Researcher: A histidine sits on a loop in this site on FabZ, the 3-hydroxyacyl-[acyl-carrier-protein] dehydratase of Aromatoleum aromaticum.

The target sequence is MDINEILQYLPHRYPFLLVDRVLEIEEGKRILALKNVTMNEPFFPGHFPHHPVMPGVLIVEAMAQAAALLSFKSMGVKPDENSVVYFAGIDNVRFKRPVVPGDQLLFDVVITQSKRNIYKYKGVARVDGELATEAELTCALKTLS

The starting minibinder is MSEIFRQIFESIENSKRPPQYLGLYPGIAAKFGSKEEKERFAELIRKYVPPELAEEFLKILYQ

Here is the predicted structure of the unmutated complex.
Amino acid sequence: MDINEILQYLPHRYPFLLVDRVLEIEEGKRILALKNVTMNEPFFPGHFPHHPVMPGVLIVEAMAQAAALLSFKSMGVKPDENSVVYFAGIDNVRFKRPVVPGDQLLFDVVITQSKRNIYKYKGVARVDGELATEAELTCALKTLS
Amino acid sequence: MSEIFRQIFESIENSKRPPQYLGLYPGIAAKFGSKEEKERFAELIRKYVPPELAEEFLKILYQ
């Protein structure tokens, strides 16, 4: 999936659309997505003026966006006025190394459990094959009346 | 309040579909948000999210 296709699935826009490309997707199973981390990211001036480091909360947000893409593609559903995908839980978050300008984040997200409209994921983010972040995610789909 | 969350809240208010935009944030705010940030997010949930879904988001936020 290129960015133009991603824009059809995620409602997020600049500066909080945090997935640039989907490299691989196995519907109902896994997604591999990427974000290029550049010096021009809007969060670097405040984090930190002399030492640019991507905030851990935004690494987890990007991972959640990748998981949401996997959910929409797996269910054959796009976000619309009649449905919401939401994250009910984030657990076992570990940050193993800083993420800095020049890094390419690879998000590898695997469905570990699905029951009705609830999905659980195991997600890892890597830079140059090195583990940067890991988390467990729970999402749900709600159809609005 | 952190500048990151301030920008997130502004993005929510400017979005075309606030409930769908909000959906990725209750778990993140529950995990990483300060008391002030959670209260601000709760205000946005009450303002933009239909009541039945808003109760569910608030439950996640304050778990």

How do they meet?

Modeller: Every structure and binding outcome here comes from computation, not measurement. The binder's helix 2 lies against that histidine, target H12, and hydrogen-bonds to a target strand at F87. Helix 1 covers target F16 and L58, and helix 4 rests on target Y86. Each candidate is compared with the parent, the best design so far.

Researcher: Which is predicted to bind more tightly, Q7S's parent or the candidate Q7->S + P19->L + F57->Y?

Modeller: The candidate, which becomes the parent. In helix 2, L19 packs against target V84, which proline only grazed, plausibly improving nonpolar burial. S7 in helix 1 keeps target F16, and Y57 in helix 4 keeps target Y86. Binder Y25 also gains a hydrogen bond to target E61. No substitution can be credited alone.

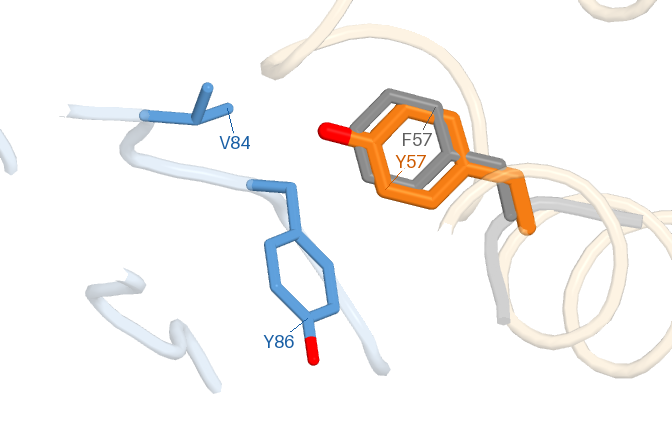
F57->Y beside target V84 and Y86, with the old side chain gray, the new one orange and target residues blue. In every panel, a dashed line is a polar contact in that particular model; the text follows the consensus of the predictions, so the two can differ.

Researcher: How does Y25->F + I28->V, in helix 2, compare with the parent?

Modeller: It probably outperforms it in predicted binding, and both substitutions carry forward. F25 gives up the hydrogen bond to target E61 but adds target F16 to its packing on H12 and E61. The smaller V28 trades target I90 for V57, V60 and F87. Closer nonpolar packing may outweigh the lost bond.

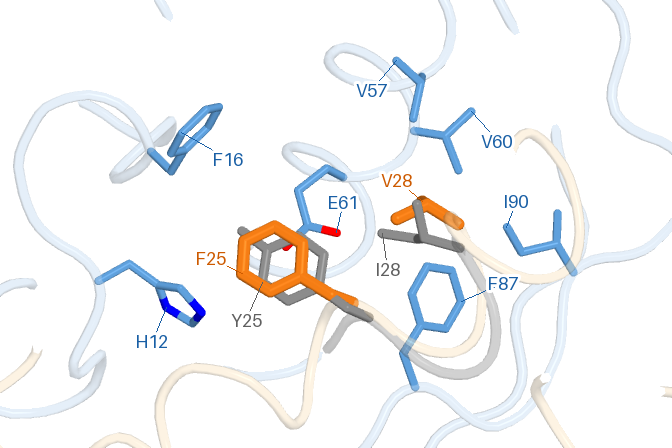
I28->V and Y25->F with target H12, F16, V57, V60 and E61.

Researcher: In which direction does L19->M + Y57->F push predicted binding?

Modeller: Sharply downward, so the parent stays. M19 shifts from target V84 to L144, F57 still meets target Y86 without the hydroxyl, and binder V28 loses target V60. These modest changes don't explain so large a drop.

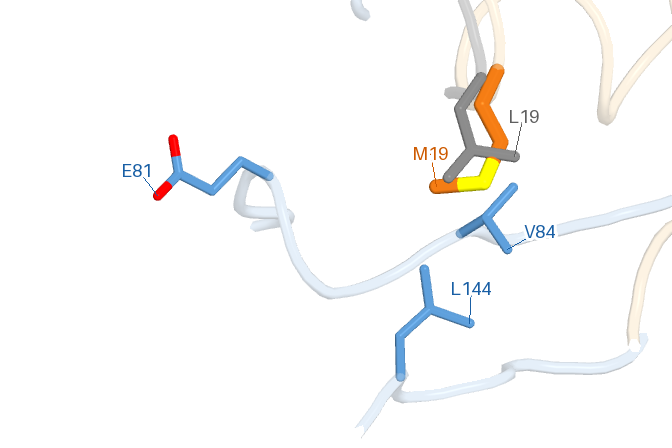
L19->M with target E81, V84 and L144.

Researcher: Does F5->I + F32->Y make a better binder?

Modeller: No, a much worse one by prediction, and neither residue can be placed reliably. F5 in helix 1 only brushed target V57, whereas F32 in helix 2 sat against target V57, V60 and F95. That greasy patch may not accommodate a hydroxyl.

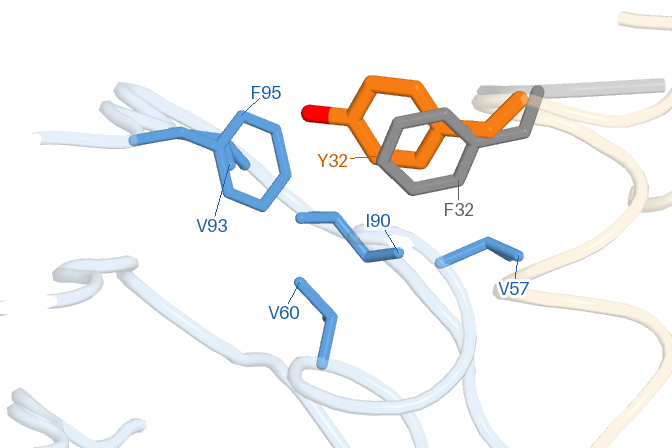
F32->Y with target V57, V60, V93 and F95.

Researcher: Between N14->R + L19->M + Y21->L and the parent, which should bind more tightly?

Modeller: The parent, by a wide predicted margin. R14 in helix 1 grazes target Y14 and P15, where asparagine had no steady partner. M19 spans target V84 and L144. L21 in helix 2 keeps target P11 and H12 but loses a backbone hydrogen bond to H12, and binder L24 loses target Q65, A68 and Y86. The cause is unclear.

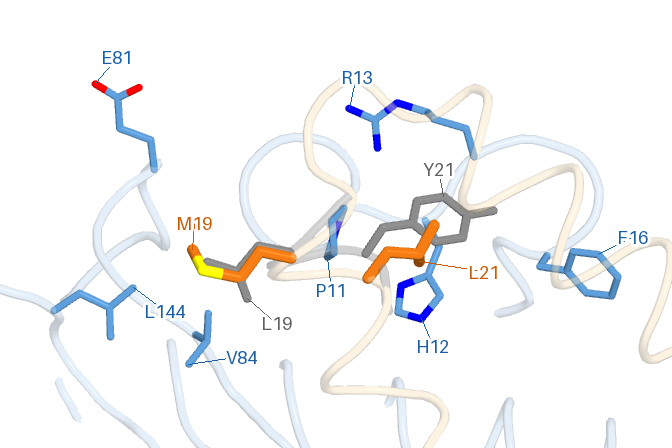
Y21->L and L19->M with target P11, H12, V84 and L144.

Researcher: What about L24->K + F32->W + E56->K?

Modeller: It is predicted to underperform badly, with no dependable pose. L24 in helix 2 was nestled among target H12, Q65, A68, V85 and Y86, where burying a charge is probably costly. Tryptophan may crowd the patch F32 occupied, and lysine replaces the helix 4 glutamate that hydrogen-bonded to target Y86.

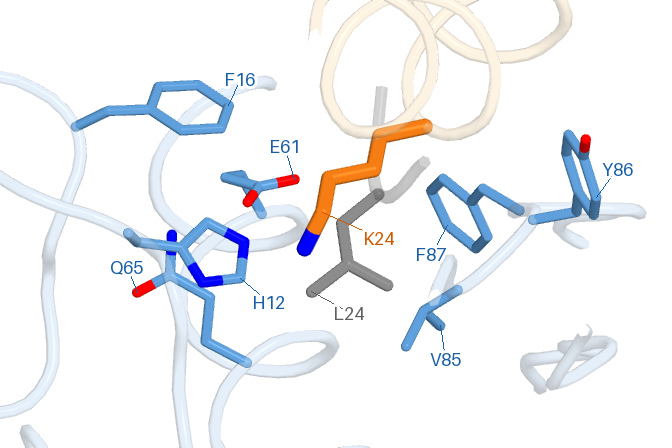
L24->K with target H12, Q65, V85 and Y86.

Researcher: Which way does F25->Y + F32->M + E56->T move binding?

Modeller: Far downward in the model. Y25 keeps target E61 but leaves H12 and F16, M32 loses target V60, and T56 touches target Y86 without the hydrogen bond. Weaker packing along helix 2 may contribute.

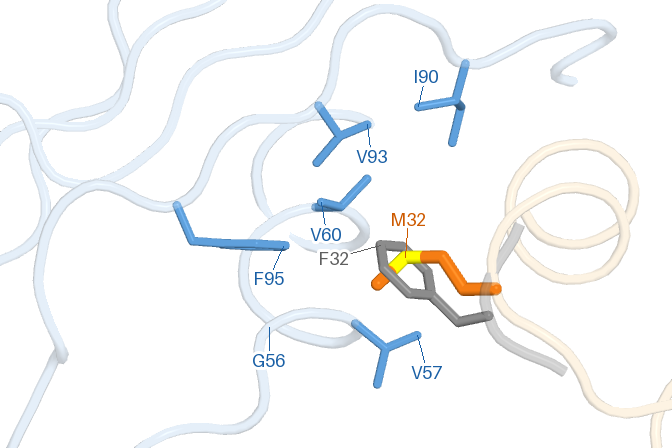
F32->M with target V57, V60 and F95.

Researcher: Is L24->V + E56->K an improvement?

Modeller: No, it is predicted to be far worse. The shorter V24 meets target E61 and F87 instead of reaching H12 and A68. K56 comes near target K142, suggesting repulsion between positive charges. Binder G27 also loses its backbone hydrogen bond to target F87.

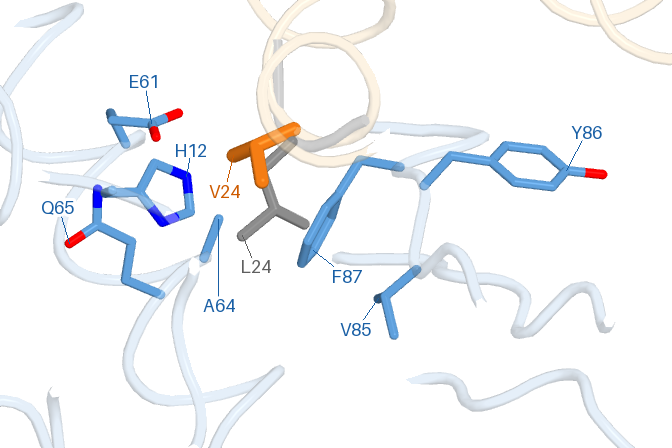
L24->V with target H12, E61, Q65 and F87.

Researcher: Which is expected to hold the target more tightly, R17->E + I60->L or the parent?

Modeller: The parent, by far. Binder R17, in a loop, lay against target E81; E17 only skims target P11, perhaps because the acidic D80 and E81 disfavor another negative charge. Binder Q20 loses its hydrogen bond to the target E81 backbone. L60 in helix 4 keeps target Y86 and A88.

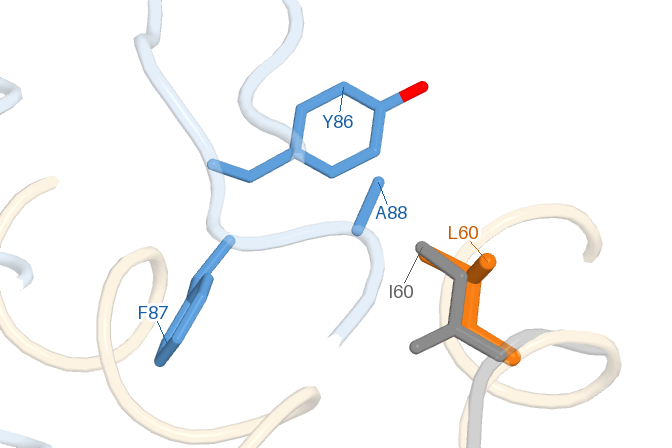
I60->L with target Y86, F87 and A88.

Researcher: How does G23->W + L24->Y + Q63->F fare?

Modeller: It falls far short of the parent in predicted binding, and its placement is uncertain. G23 in helix 2 hydrogen-bonded backbone to backbone with target F87, a close approach that large rings at 23 and 24 could obstruct. The terminal Q63 had little contact to lose, just brushing target A88.

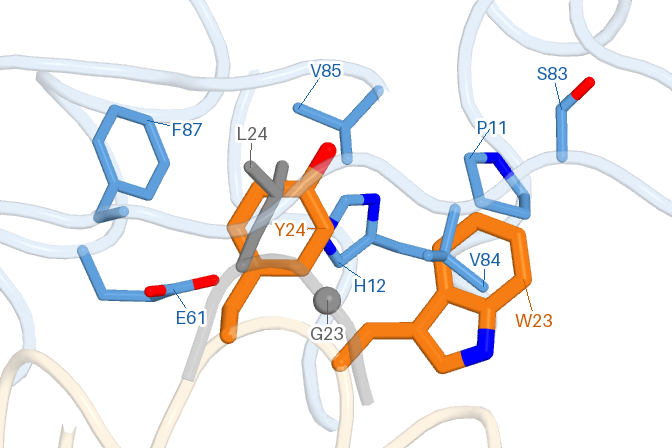
L24->Y and G23->W with target H12, V84, V85 and F87.

Researcher: Where does I4->M + L24->F + F32->T send predicted binding?

Modeller: Downward, so the parent stands. M4 in helix 1 keeps target P55, V57 and L58. F24 adds target P11, A64 and F87 while leaving V85 and Y86. T32 hardly reaches target V57 and abandons V60 and F95, which may cost more than any gain at 24.

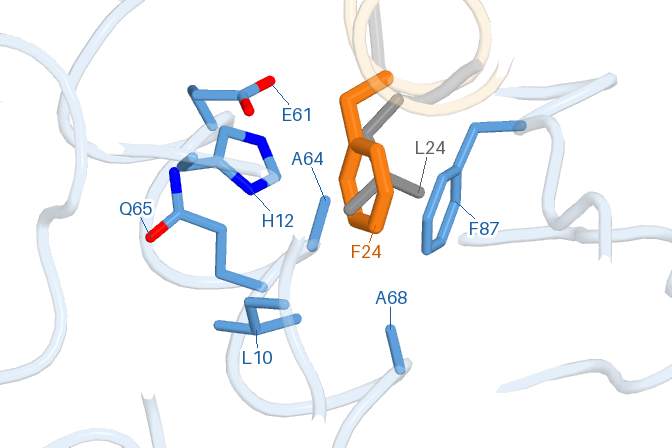
L24->F with target H12, A64, Q65, A68 and F87.

Researcher: Does L24->S + F25->M + V28->S improve the binder?

Modeller: No, the prediction is much worse. S24 hydrogen-bonds to target H12 but loses leucine's other partners. M25 only grazes target E61, and S28 leaves target V57 and V60. A new hydrogen bond apparently cannot replace so much nonpolar packing.

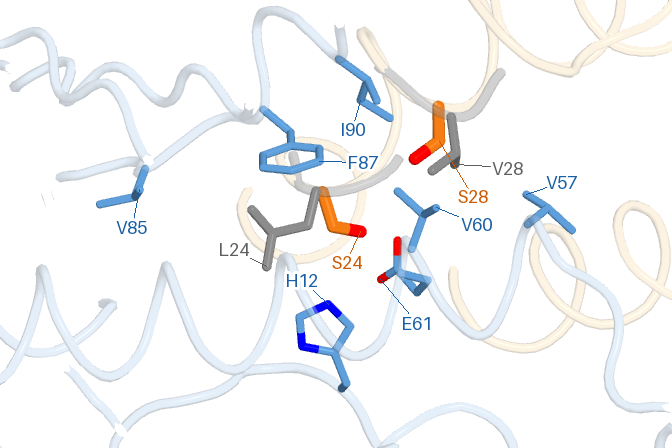
L24->S and V28->S with target H12, V57, V60 and E61.

Researcher: Compare L19->M + Y21->L + P26->L with the parent: which binds more tightly in the model?

Modeller: The candidate, which becomes the parent. M19 adds target L144 to V84. L21 keeps target P11 and H12, though not the backbone hydrogen bond. L26 only brushes target Y86 and F87, and binder F32 gains target V93. The same M19 and L21 fared badly alongside N14->R, so context matters: removing proline may steady helix 2, or arginine may have been harmful.

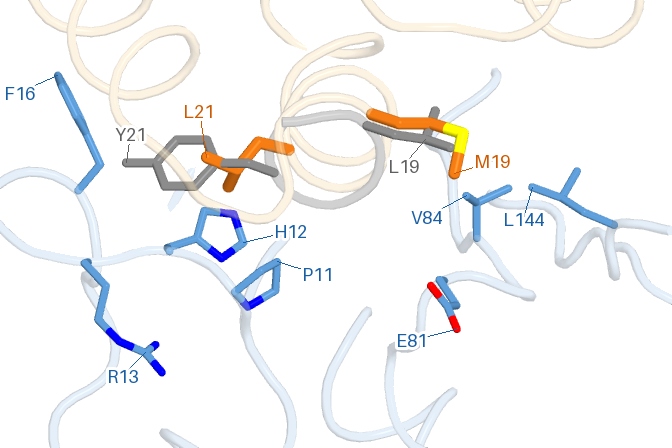
Y21->L and L19->M with target P11, H12, V84 and L144.

Researcher: How does G23->I + F32->L + E56->D measure up?

Modeller: It is expected to underperform greatly, and the model finds no convincing arrangement. Branched isoleucine may block glycine's approach to target F87. Leucine may underfill the patch at target V57, V60, V93 and F95, and aspartate has less reach than the glutamate that lay against target Y86.

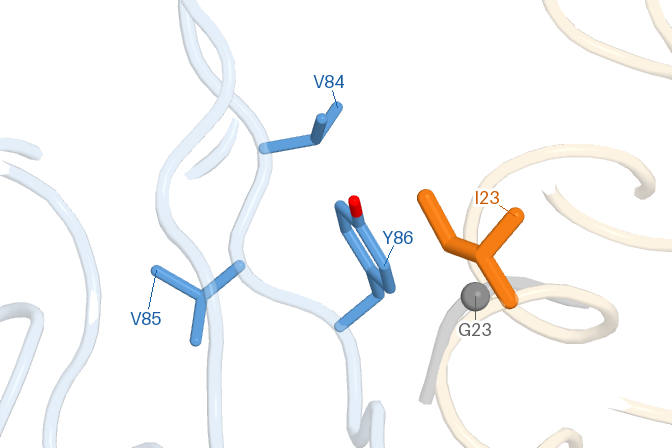
G23->I with target V84, V85 and Y86.

Researcher: In which direction does I4->F + E56->Y + I60->L push things?

Modeller: Steeply downward for predicted binding. F4 trades target P55 for F16, which binder S11 no longer touches. Y56 and L60 keep their predecessors' partners, target Y86 and, for L60, A88. The contacts leave the size of the loss unexplained.

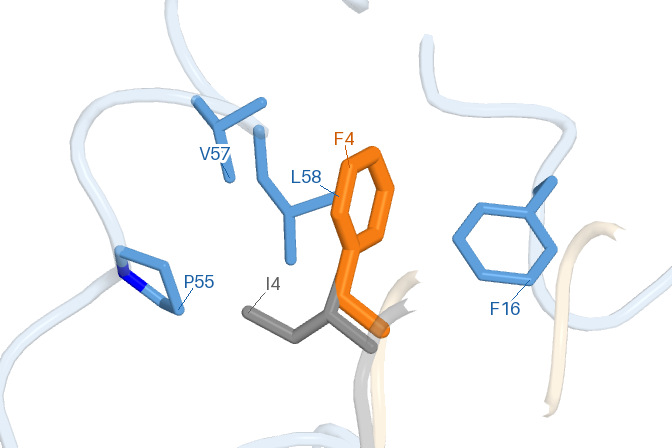
I4->F with target F16, P55, V57 and L58.

Researcher: Does L24->W + V28->Y + L53->W give a better binder?

Modeller: No, a far worse one as modelled. W24 packs widely and hydrogen-bonds to target H12, E61 and V85. But Y28 loses target E61, W53 in helix 4 moves from target V84 to L144, and binder G23 loses its backbone bond to target F87. The added bulk may displace helix 2 despite the new contacts.

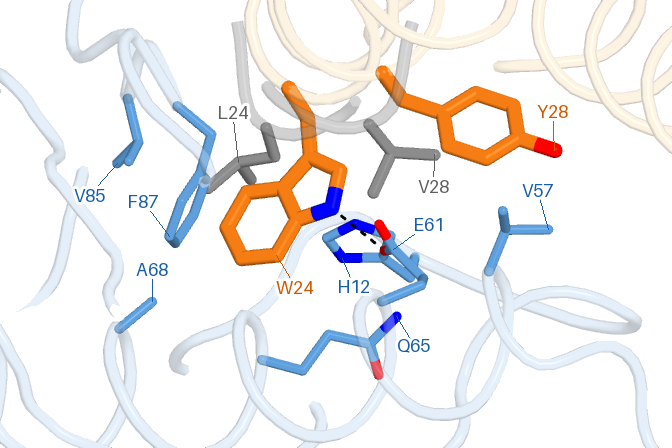
L24->W and V28->Y with target H12, V57, E61, V85 and F87.

Researcher: Which design comes out best overall?

Modeller: The one carrying Q7->S + P19->M + Y21->L + Y25->F + P26->L + I28->V + F57->Y. It has a confidently modelled interface and is predicted to bind far better than the start.

Its sequence is MSEIFRSIFESIENSKRPMQLLGLFLGVAAKFGSKEEKERFAELIRKYVPPELAEEYLKILYQ

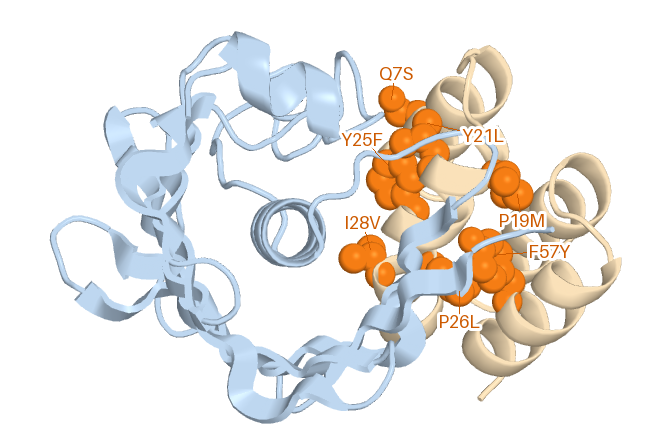
The final complex, with the target pale blue, the binder pale orange and side chains that differ from the start as orange spheres.

Researcher: What does this target want from a binder?

Modeller: The predictions favor a closely fitted, mostly nonpolar helix 2. That means glycine at 23 against the backbone of target F87, leucine at 24 beside target H12 and V85, phenylalanine at 25 against target H12 and F16, valine at 28 by target V57, and phenylalanine at 32 on target V57, V60, V93 and F95. Methionine at 19 and leucine at 21 are favored in the company of leucine at 26. On the flanks, the best design holds I4 against target P55 and L58, R17 by target D80, and E56, Y57 and I60 around target Y86.

They disfavor bulk at 23, large rings or small polar groups at 24 and 28, lysine at 24 or 56, an acid at 17, and every replacement tried at 32. Substitutions always came in groups, so each preference is an inference, but fit appears to matter more than added contacts.